# Reading a Nanobody Interface on Acyl Carrier Protein

One glutamate, sitting on a helix, gives this binding site its character: a whole loop of the starting nanobody gathers around it. The target is acyl carrier protein from Sporadotrichida, one of a family that carries growing fatty acid chains between enzymes. Every structure here is a computer prediction, and every verdict on binding is derived from those predictions; nothing has been tested in the laboratory.

Target sequence: MVRHDGEYYADPMNVSERFIRLVALHDNVKDPSAVTLKSSFDQLHLNSLDISEILLAAEREFDLEISDDDCESFHSVNDVVEFLVRNFHTK

Starting nanobody sequence: QVQLVESGGGLVQAGDSLRLACAASGITSSLFAMGWFRQAPGKEREYIARILWSLGSTYYADSVKGRYTISRDNAKNTAYLQMNSLKPEDTANYYCAAEVFGSSESPDDGFDYWGQGTQVTVSS

Backbone model:
Amino acid sequence: MVRHDGEYYADPMNVSERFIRLVALHDNVKDPSAVTLKSSFDQLHLNSLDISEILLAAEREFDLEISDDDCESFHSVNDVVEFLVRNFHTK
Amino acid sequence: QVQLVESGGGLVQAGDSLRLACAASGITSSLFAMGWFRQAPGKEREYIARILWSLGSTYYADSVKGRYTISRDNAKNTAYLQMNSLKPEDTANYYCAAEVFGSSESPDDGFDYWGQGTQVTVSS
């Protein structure tokens, strides 16, 4: 996968918007417009399989790996965004 | 601290179009998204549309999909709501809202700041 380096990949707001897109596009998200920075996966009615699929999409989008332990720690959009910002900005 | 001022409301006839604007001022460097809600008398507030500020991703409620378009002008820190094919049931007070990155405030429907509203009245 070829990715462009630059300000957008390090910018927390850019990372947040890109992740929200992945959540909103997921098949089992009934209301894409309800996905905000503070949305919990429970509020979006997402089960563990749904979350795993979303996180797999995030690994591809941001070209990084998310450990099983980290995956289990994510309960909200913001939890994942914080992880992505910490781990993606090194590029 | 973000202040939001809506404008562009008014009285129109069914089938007309109207464009609302919401100008954000204050500390806007953390502006993440802007959205529009509406509330008719005696009804609960209804989400309409949201635009994310970095890349311009847009989201719409099913009730307005295809008739309303949200857009932004980053230079003016302003969001716009283009409303086409207006119906009398679109009559409501229209509120702009802003979501800011890193806020610890208790957001209302995920939004941290709200405007005072602008009235749209659609006559038949």

Residues are numbered sequentially along each chain as shown, not by an antibody scheme.

The glutamate is the target's E17. In the starting design, the binder's second loop (CDR2) surrounds it: the backbones of S54, L55, G56 and S57 hydrogen bond to it, and L52 packs on it and on I20. From the first loop (CDR1), F32 lies over M13, S16, E17, I20 and L37. The third loop (CDR3) puts F101 against P12, M13, S16 and L37, while D112 forms a salt bridge with K38. At the far edge, R50 hydrogen bonds to the backbone of S33 and V35, and Y59 packs on A24, P32 and S33.

Each round below tests one set of swaps on the reference, the best design so far.

## The helix face around E17

What happens if the two side chains over the middle of the helix change shape, with F32→I in CDR1 + L52→Y in CDR2? The round is a predicted gain, and both swaps carry forward. I32 keeps M13 and S16 but gives up E17, I20 and L37. Y52 still packs on E17 and I20, and adds a side-chain hydrogen bond to the backbone of V35. The larger aromatic side chain at 52 may be what helps, though the two swaps are not separated.

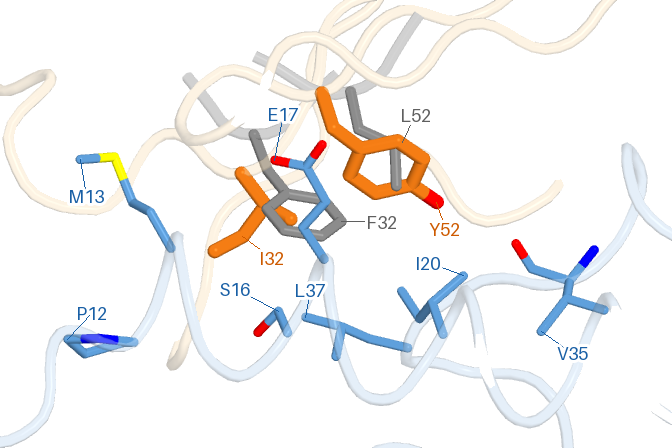
Close-up of F32→I + L52→Y, old side chains gray, new ones orange, and target residues including M13, E17, I20 and V35 blue. In every panel, a dashed line is a polar contact in that particular model; a bond that most other predictions lack is treated as absent in the text.

Can the middle of CDR2 carry a negative charge while CDR3 gains a positive one, as in Y52→E + P107→R? This is a large predicted loss, so the reference stands. Y52 had been packing on E17 and I20, and P107 on the target's K38. The prediction gives no trustworthy placement for the new pair, so their contacts cannot be read. A likely problem is that a charged side chain makes a poor partner for the apolar I20.

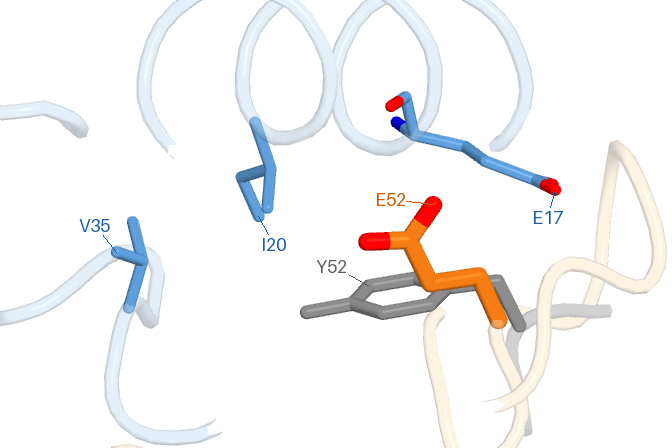
Close-up of Y52→E, laid onto the earlier design's pose, with target residues E17, I20 and V35.

How does CDR2 respond to three swaps at once, R50→V + L55→F + S57→N? With a large predicted loss; none is kept. In the reference, R50's side chain holds the backbone of S33 and V35, L55 packs on E17 and R18, and S57 hydrogen bonds to E17. No reliable pose emerges for the variant. V50 lacks arginine's charge and polar reach, which may matter, but the round cannot say which swap does the harm.

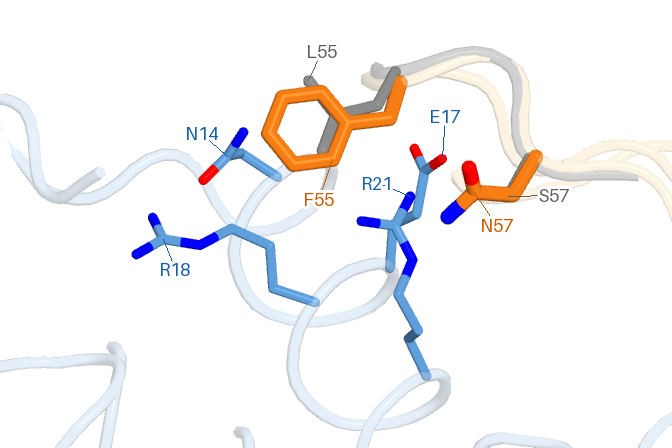
Close-up of L55→F + S57→N, laid onto the earlier design's pose, with target residues N14, E17, R18 and R21.

## From the P12 corner to the S33 edge

Does the P12 corner accept smaller side chains, with L31→S in CDR1 + F101→L in CDR3? The answer is a large predicted loss, and the reference is unchanged. L31 only grazes M13, whereas F101 lies against P12, V81 and E82. With the swaps in place, the binder can no longer be positioned with confidence. Leucine is smaller than phenylalanine and has no aromatic ring, so it probably covers this corner less well, although L31→S may contribute.

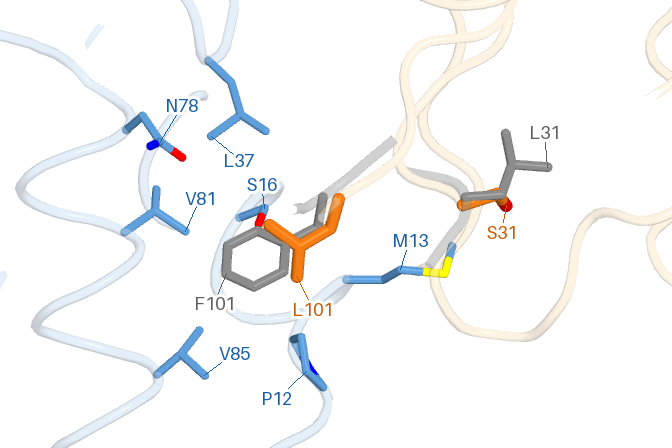
Close-up of L31→S + F101→L, with target residues P12, M13, L37 and V81.

What if CDR2 is trimmed at one position and filled at the next, with R50→Q + L55→G + G56→S? Another large predicted loss follows, and nothing carries forward. L55 and G56 both hydrogen bond to E17 through their backbones, and L55's side chain also packs on E17 and R18. The variant's own contacts are too uncertain to describe. G55 has no side chain to pack with, a plausible part of the cost, but Q50 and S56 change at the same time.

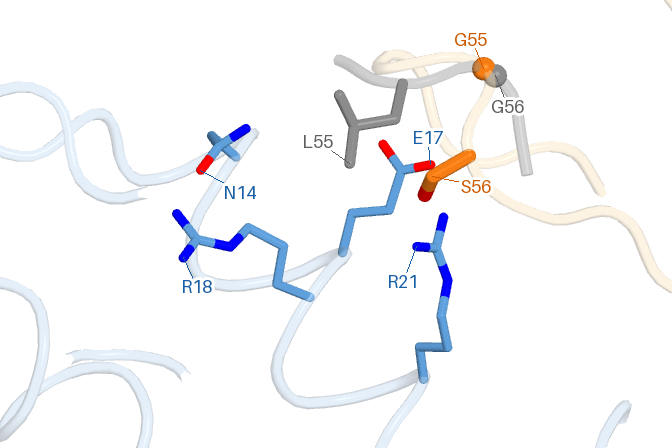
Close-up of L55→G + G56→S, laid onto the earlier design's pose, with target residues N14, E17, R18 and R21.

Will the far side of CDR2 work with a smaller residue near E17 and a charged one near S33, as in L55→A + Y59→R? The round brings a large predicted loss, leaving the reference as it was. L55 had been covering E17 and R18, and Y59 had been packing on S33. Where the new side chains would settle is unclear. Alanine offers less surface than leucine, while arginine replaces an aromatic ring with a charge; either could be responsible.

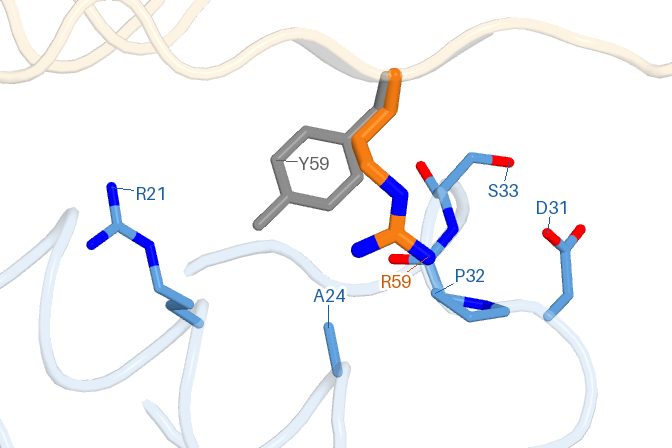
Close-up of Y59→R, laid onto the earlier design's pose, with target residues A24, P32 and S33.

## The charges at R21 and K38

What does CDR2 make of losing a hydroxyl at one position and gaining a negative charge at another, with Y52→F + S57→D? This pair gives a predicted gain and joins the reference. F52 still packs on E17 and I20 but loses the hydrogen bond to V35's backbone. D57 keeps its backbone hydrogen bond to E17 and forms a new salt bridge with R21, even though its charge sits near the like charge of E17. The attraction to R21 probably helps, though F52 arrives in the same round.

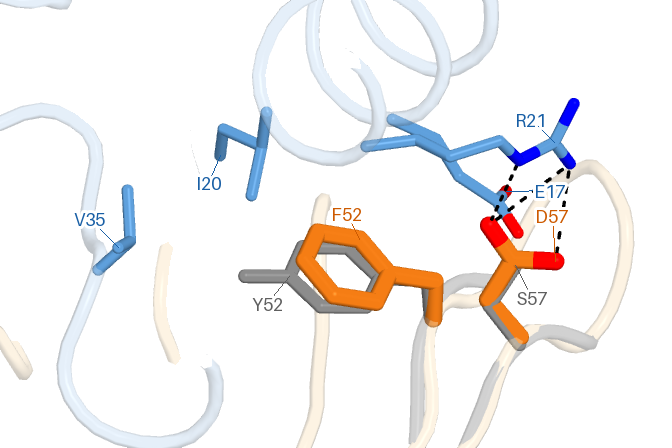
Close-up of Y52→F + S57→D, with target residues E17, I20, R21 and V35.

Can CDR3 trade an aromatic residue for a small one and an acid for an aromatic, with F101→V + D112→F? Here there is a large predicted loss, and both swaps are dropped. F101 reaches P12, L37, V81 and E82, while D112 pairs with K38. The model offers no dependable pose to replace those contacts. F112 cannot carry the negative charge that pairs with K38, a probable cost, but V101 is also much smaller than the ring it replaces.

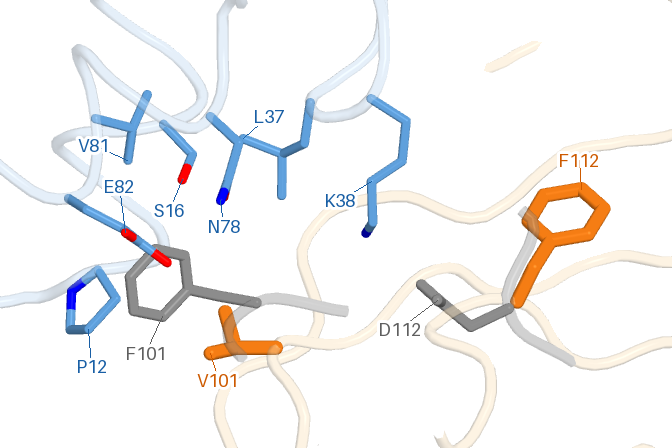
Close-up of F101→V + D112→F, laid onto the earlier design's pose, with target residues P12, L37, K38 and V81.

Could polar groups serve where two apolar side chains now sit, with I32→N in CDR1 + L55→E in CDR2? The result is a predicted loss, though not a large one, and the reference holds. N32 keeps M13 and exchanges its packing on S16 for a hydrogen bond. E55 gains a hydrogen bond to N14 and a salt bridge with R21, but no longer packs on R18. Elsewhere, E99 loses T36 and F101 loses E82. The new polar contacts seem not to repay the lost apolar packing.

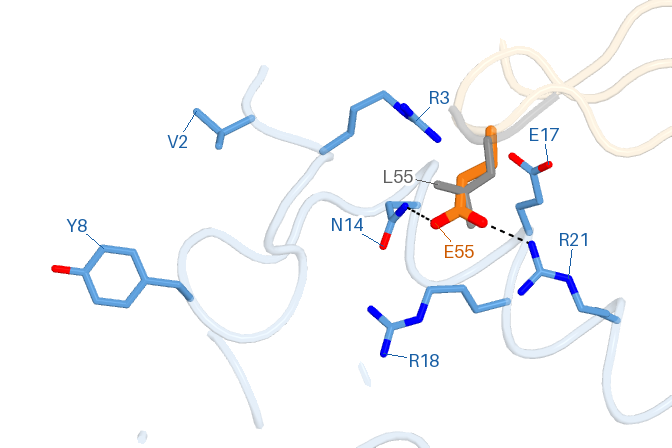
Close-up of L55→E, with target residues N14, E17, R18 and R21.

What if the side chain beside E17 becomes a histidine while the P12 corner gets a threonine, as in L55→H + F101→T? That is a large predicted loss, and the reference keeps its leucine and phenylalanine. Those two residues pack on E17 and R18, and on P12, L37, V81 and E82, respectively. Their replacements have no placement firm enough to interpret. T101 is smaller and more polar than phenylalanine, which suits the apolar P12 and V81 poorly, but H55 may share the blame.

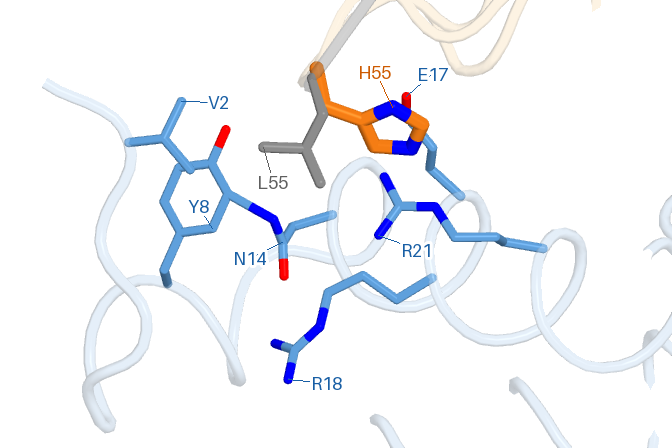
Close-up of L55→H, laid onto the earlier design's pose, with target residues N14, E17, R18 and R21.

## The stretch from S33 to K38

How do all three loops take a change together, with L31→F + R50→S + G110→A? The round ends in a large predicted loss, and no swap survives. L31 and G110 make only light contact, with M13 and with T36 and K38. R50 has the more substantial role, its side chain hydrogen bonding to the backbone of S33 and V35. The variant's pose cannot be trusted. S50 is much shorter than arginine and uncharged, so it may fail to replace that link, though the other swaps remain possible causes.

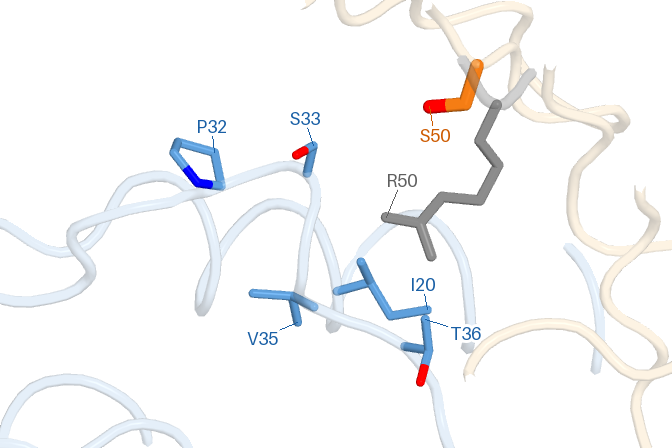
Close-up of R50→S, with target residues P32, S33, V35 and T36.

Does a bigger aromatic residue suit the S33 edge while a proline near K38 shrinks, with Y59→W + P107→A? The prediction is a large loss, and the reference remains in place. Y59 packs on A24 and S33, and P107 on K38. After the swaps, no pose is clear enough to show what W59 or A107 touches. Since W59 is still aromatic, aromaticity alone is evidently not enough for this pair; tryptophan's extra bulk may be a difficulty.

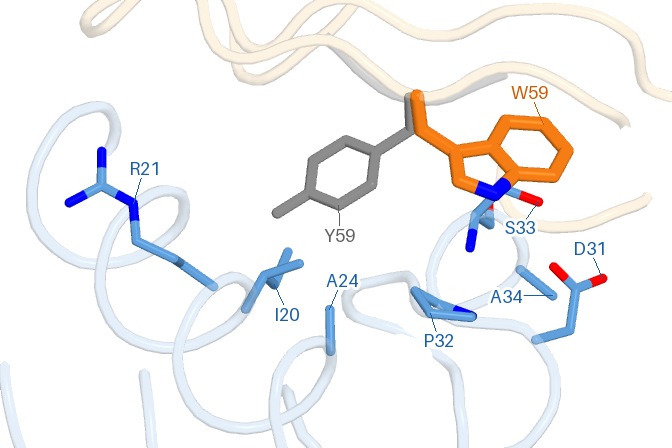
Close-up of Y59→W, laid onto the earlier design's pose, with target residues A24, P32 and S33.

What follows from moving a branch in CDR1 and altering two lightly engaged positions, with I32→L + W53→M + S104→D? A predicted gain follows, and all three swaps enter the reference. L32 holds M13 and S16 and adds packing on L37. M53 stays only near E17, as W53 did, and residue 104 has no lasting target contact before or after. There are losses too: Y47's hydrogen bond to S33's backbone and S54's contacts with N14. The extra apolar packing on L37 may help, but the swaps are not tested apart.

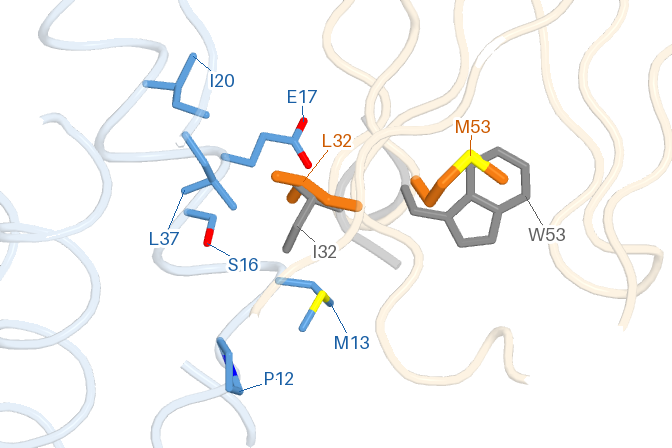
Close-up of I32→L + W53→M, with target residues M13, S16, E17 and L37.

## Back across M13, E17 and L37

Can the helix contacts tolerate a histidine, a reshaped apolar residue and a neutral amide, with L32→H + L55→I + D57→N? This costs the design a large predicted loss, so the reference stays put. H32 loses L37 but gains a hydrogen bond to S16. I55 reproduces every contact L55 made. N57 merely brushes E17 and R21, without the backbone hydrogen bond or the salt bridge. Asparagine's missing charge is a reasonable suspect, with H32 a possible partner in the loss.

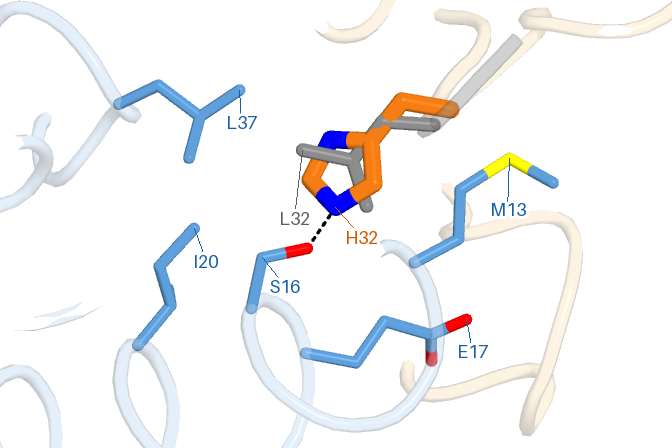
Close-up of L32→H, with target residues M13, S16, E17 and L37.

Is there room for two asparagines, one beside E17 and one near T36, as in L55→N + G110→N? The prediction again shows a large loss, and neither is adopted. L55 packs on E17 and R18 besides its backbone bond to E17; G110 just skims T36. The new pose is too doubtful to yield contacts. N55 is more polar than leucine and probably packs less well, yet the added side chain at 110 could also be at fault.

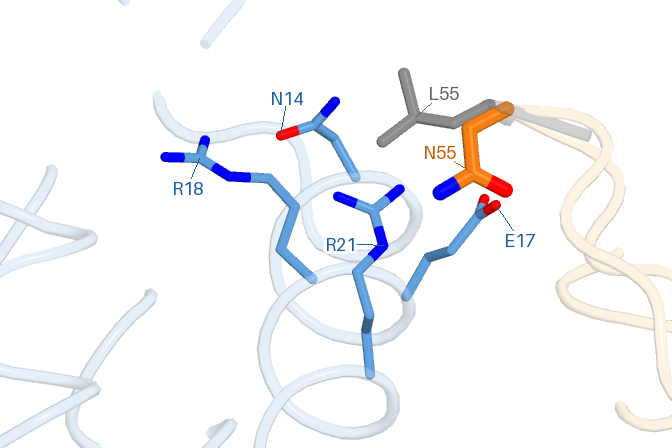
Close-up of L55→N, laid onto the earlier design's pose, with target residues N14, E17, R18 and R21.

What does CDR1 do with more apolar surface at one position and a more flexible side chain at another, with S30→L + L32→M? It takes a predicted loss of moderate size, and the reference is retained. L30 now packs on M13, which S30 only grazed, and M32 keeps M13, S16 and L37. The one listed loss is E99's packing on T36. These contacts do not account clearly for the result.

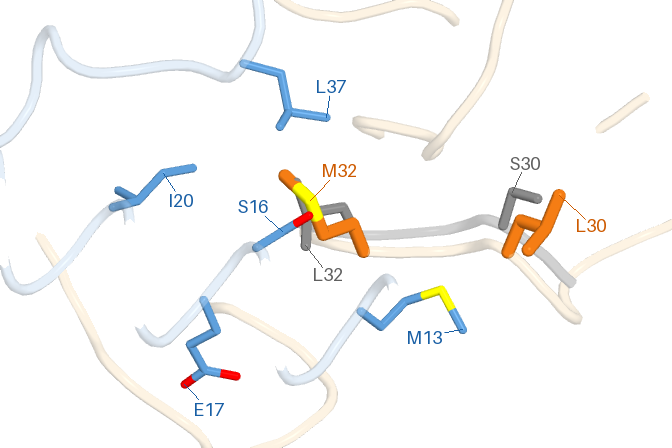
Close-up of S30→L + L32→M, with target residues M13, S16, E17 and L37.

How does CDR2 handle a positive charge over the helix and a large ring beside it, with F52→K + S54→Y? The outcome is a large predicted loss, and the reference is untouched. F52 packs on E17 and I20; S54 packs on M13 and hydrogen bonds to E17 through its backbone. No convincing arrangement replaces them. K52 could in principle attract E17, but its charge suits I20 poorly, and Y54 brings far more bulk than serine.

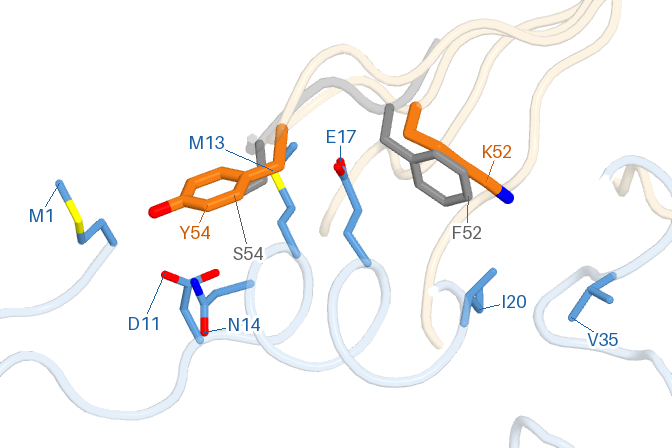
Close-up of F52→K + S54→Y, with target residues M13, N14, E17 and I20.

Can CDR3 do without two of its acids, with E99→T + D112→S? The model predicts a large loss, and both acids remain in the reference. E99's side chain hydrogen bonds to the backbone of L37 and packs on T36, while D112 forms its salt bridge with K38. The replacement contacts cannot be read reliably. Both swaps remove a negative charge, and losing the partner of K38 is a likely part of the cost.

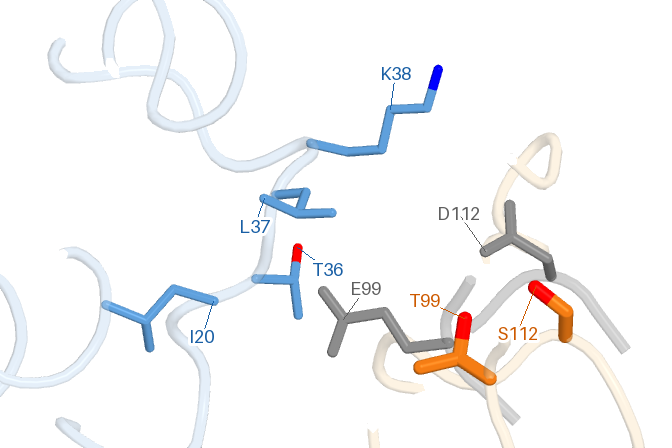
Close-up of E99→T + D112→S, with target residues T36, L37 and K38.

What if an acid in CDR2 turns neutral while CDR3 loses one side chain and gains another, with D57→N + E99→G + G110→L? A large predicted loss results, and the reference is kept. The binder shifts to a different pose: N57 packs on R86, G99 has no steady target contact, and L110 packs on V2 and H4. The contacts of D57 with E17 and R21, and of E99 with T36 and L37, are gone. Removing two acids may weaken the original placement, but L110 could also favor the new one.

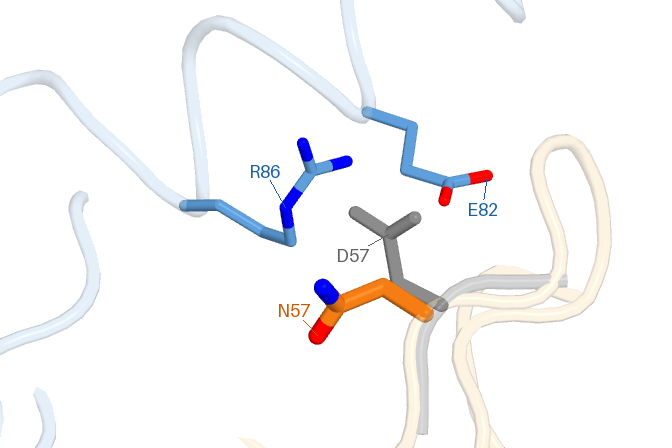
Close-up of D57→N, the old binder laid onto the new pose, with target residues E82 and R86.

The overall best is therefore the reference set by I32→L + W53→M + S104→D. Relative to the starting design, it carries F32→L, L52→F, W53→M, S57→D and S104→D, and together they amount to a large predicted gain.

Final nanobody sequence: QVQLVESGGGLVQAGDSLRLACAASGITSSLLAMGWFRQAPGKEREYIARIFMSLGDTYYADSVKGRYTISRDNAKNTAYLQMNSLKPEDTANYYCAAEVFGSDESPDDGFDYWGQGTQVTVSS

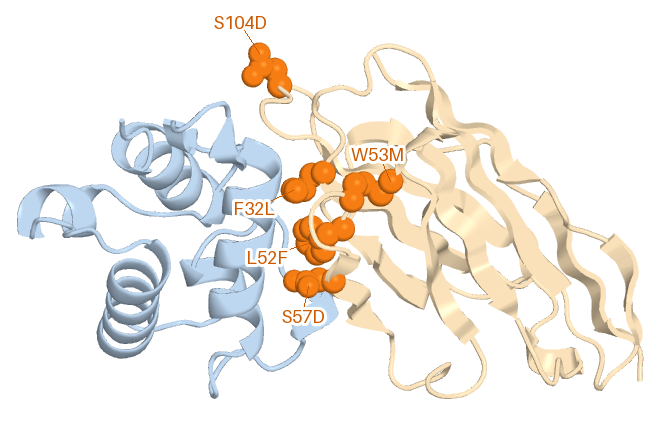
The whole final complex, target pale blue and binder pale orange, with the side chains that differ from the start shown as orange spheres.

## What this target wants from a binder

The predictions favor a CDR2 that wraps E17. Position 52 wants an aromatic side chain over E17 and I20: both tyrosine and phenylalanine appear in gains, while either charge appears in large losses. Position 55 favors leucine, since none of seven replacements does better, though each is tested alongside other swaps. Position 57 favors aspartate, which can pair with R21; asparagine there appears only in losing rounds.

Over M13, S16 and L37, position 32 favors leucine. Polar replacements fall in losing rounds, and so does methionine despite matching contacts, so apolar character alone is not a guarantee.

At the edges, the safest course is to keep R50 for the backbone of S33 and V35, Y59 for A24, P32 and S33, and F101 for P12, L37 and V81. Acids at 99 and 112 suit the L37 backbone and K38. Smaller side chains at 101, uncharged ones at 50 and 112, and any of the changes tried at 59 are best avoided, as are additions at G110. These cautions come from combined swaps, so they mark where to be careful, not what each residue contributes alone.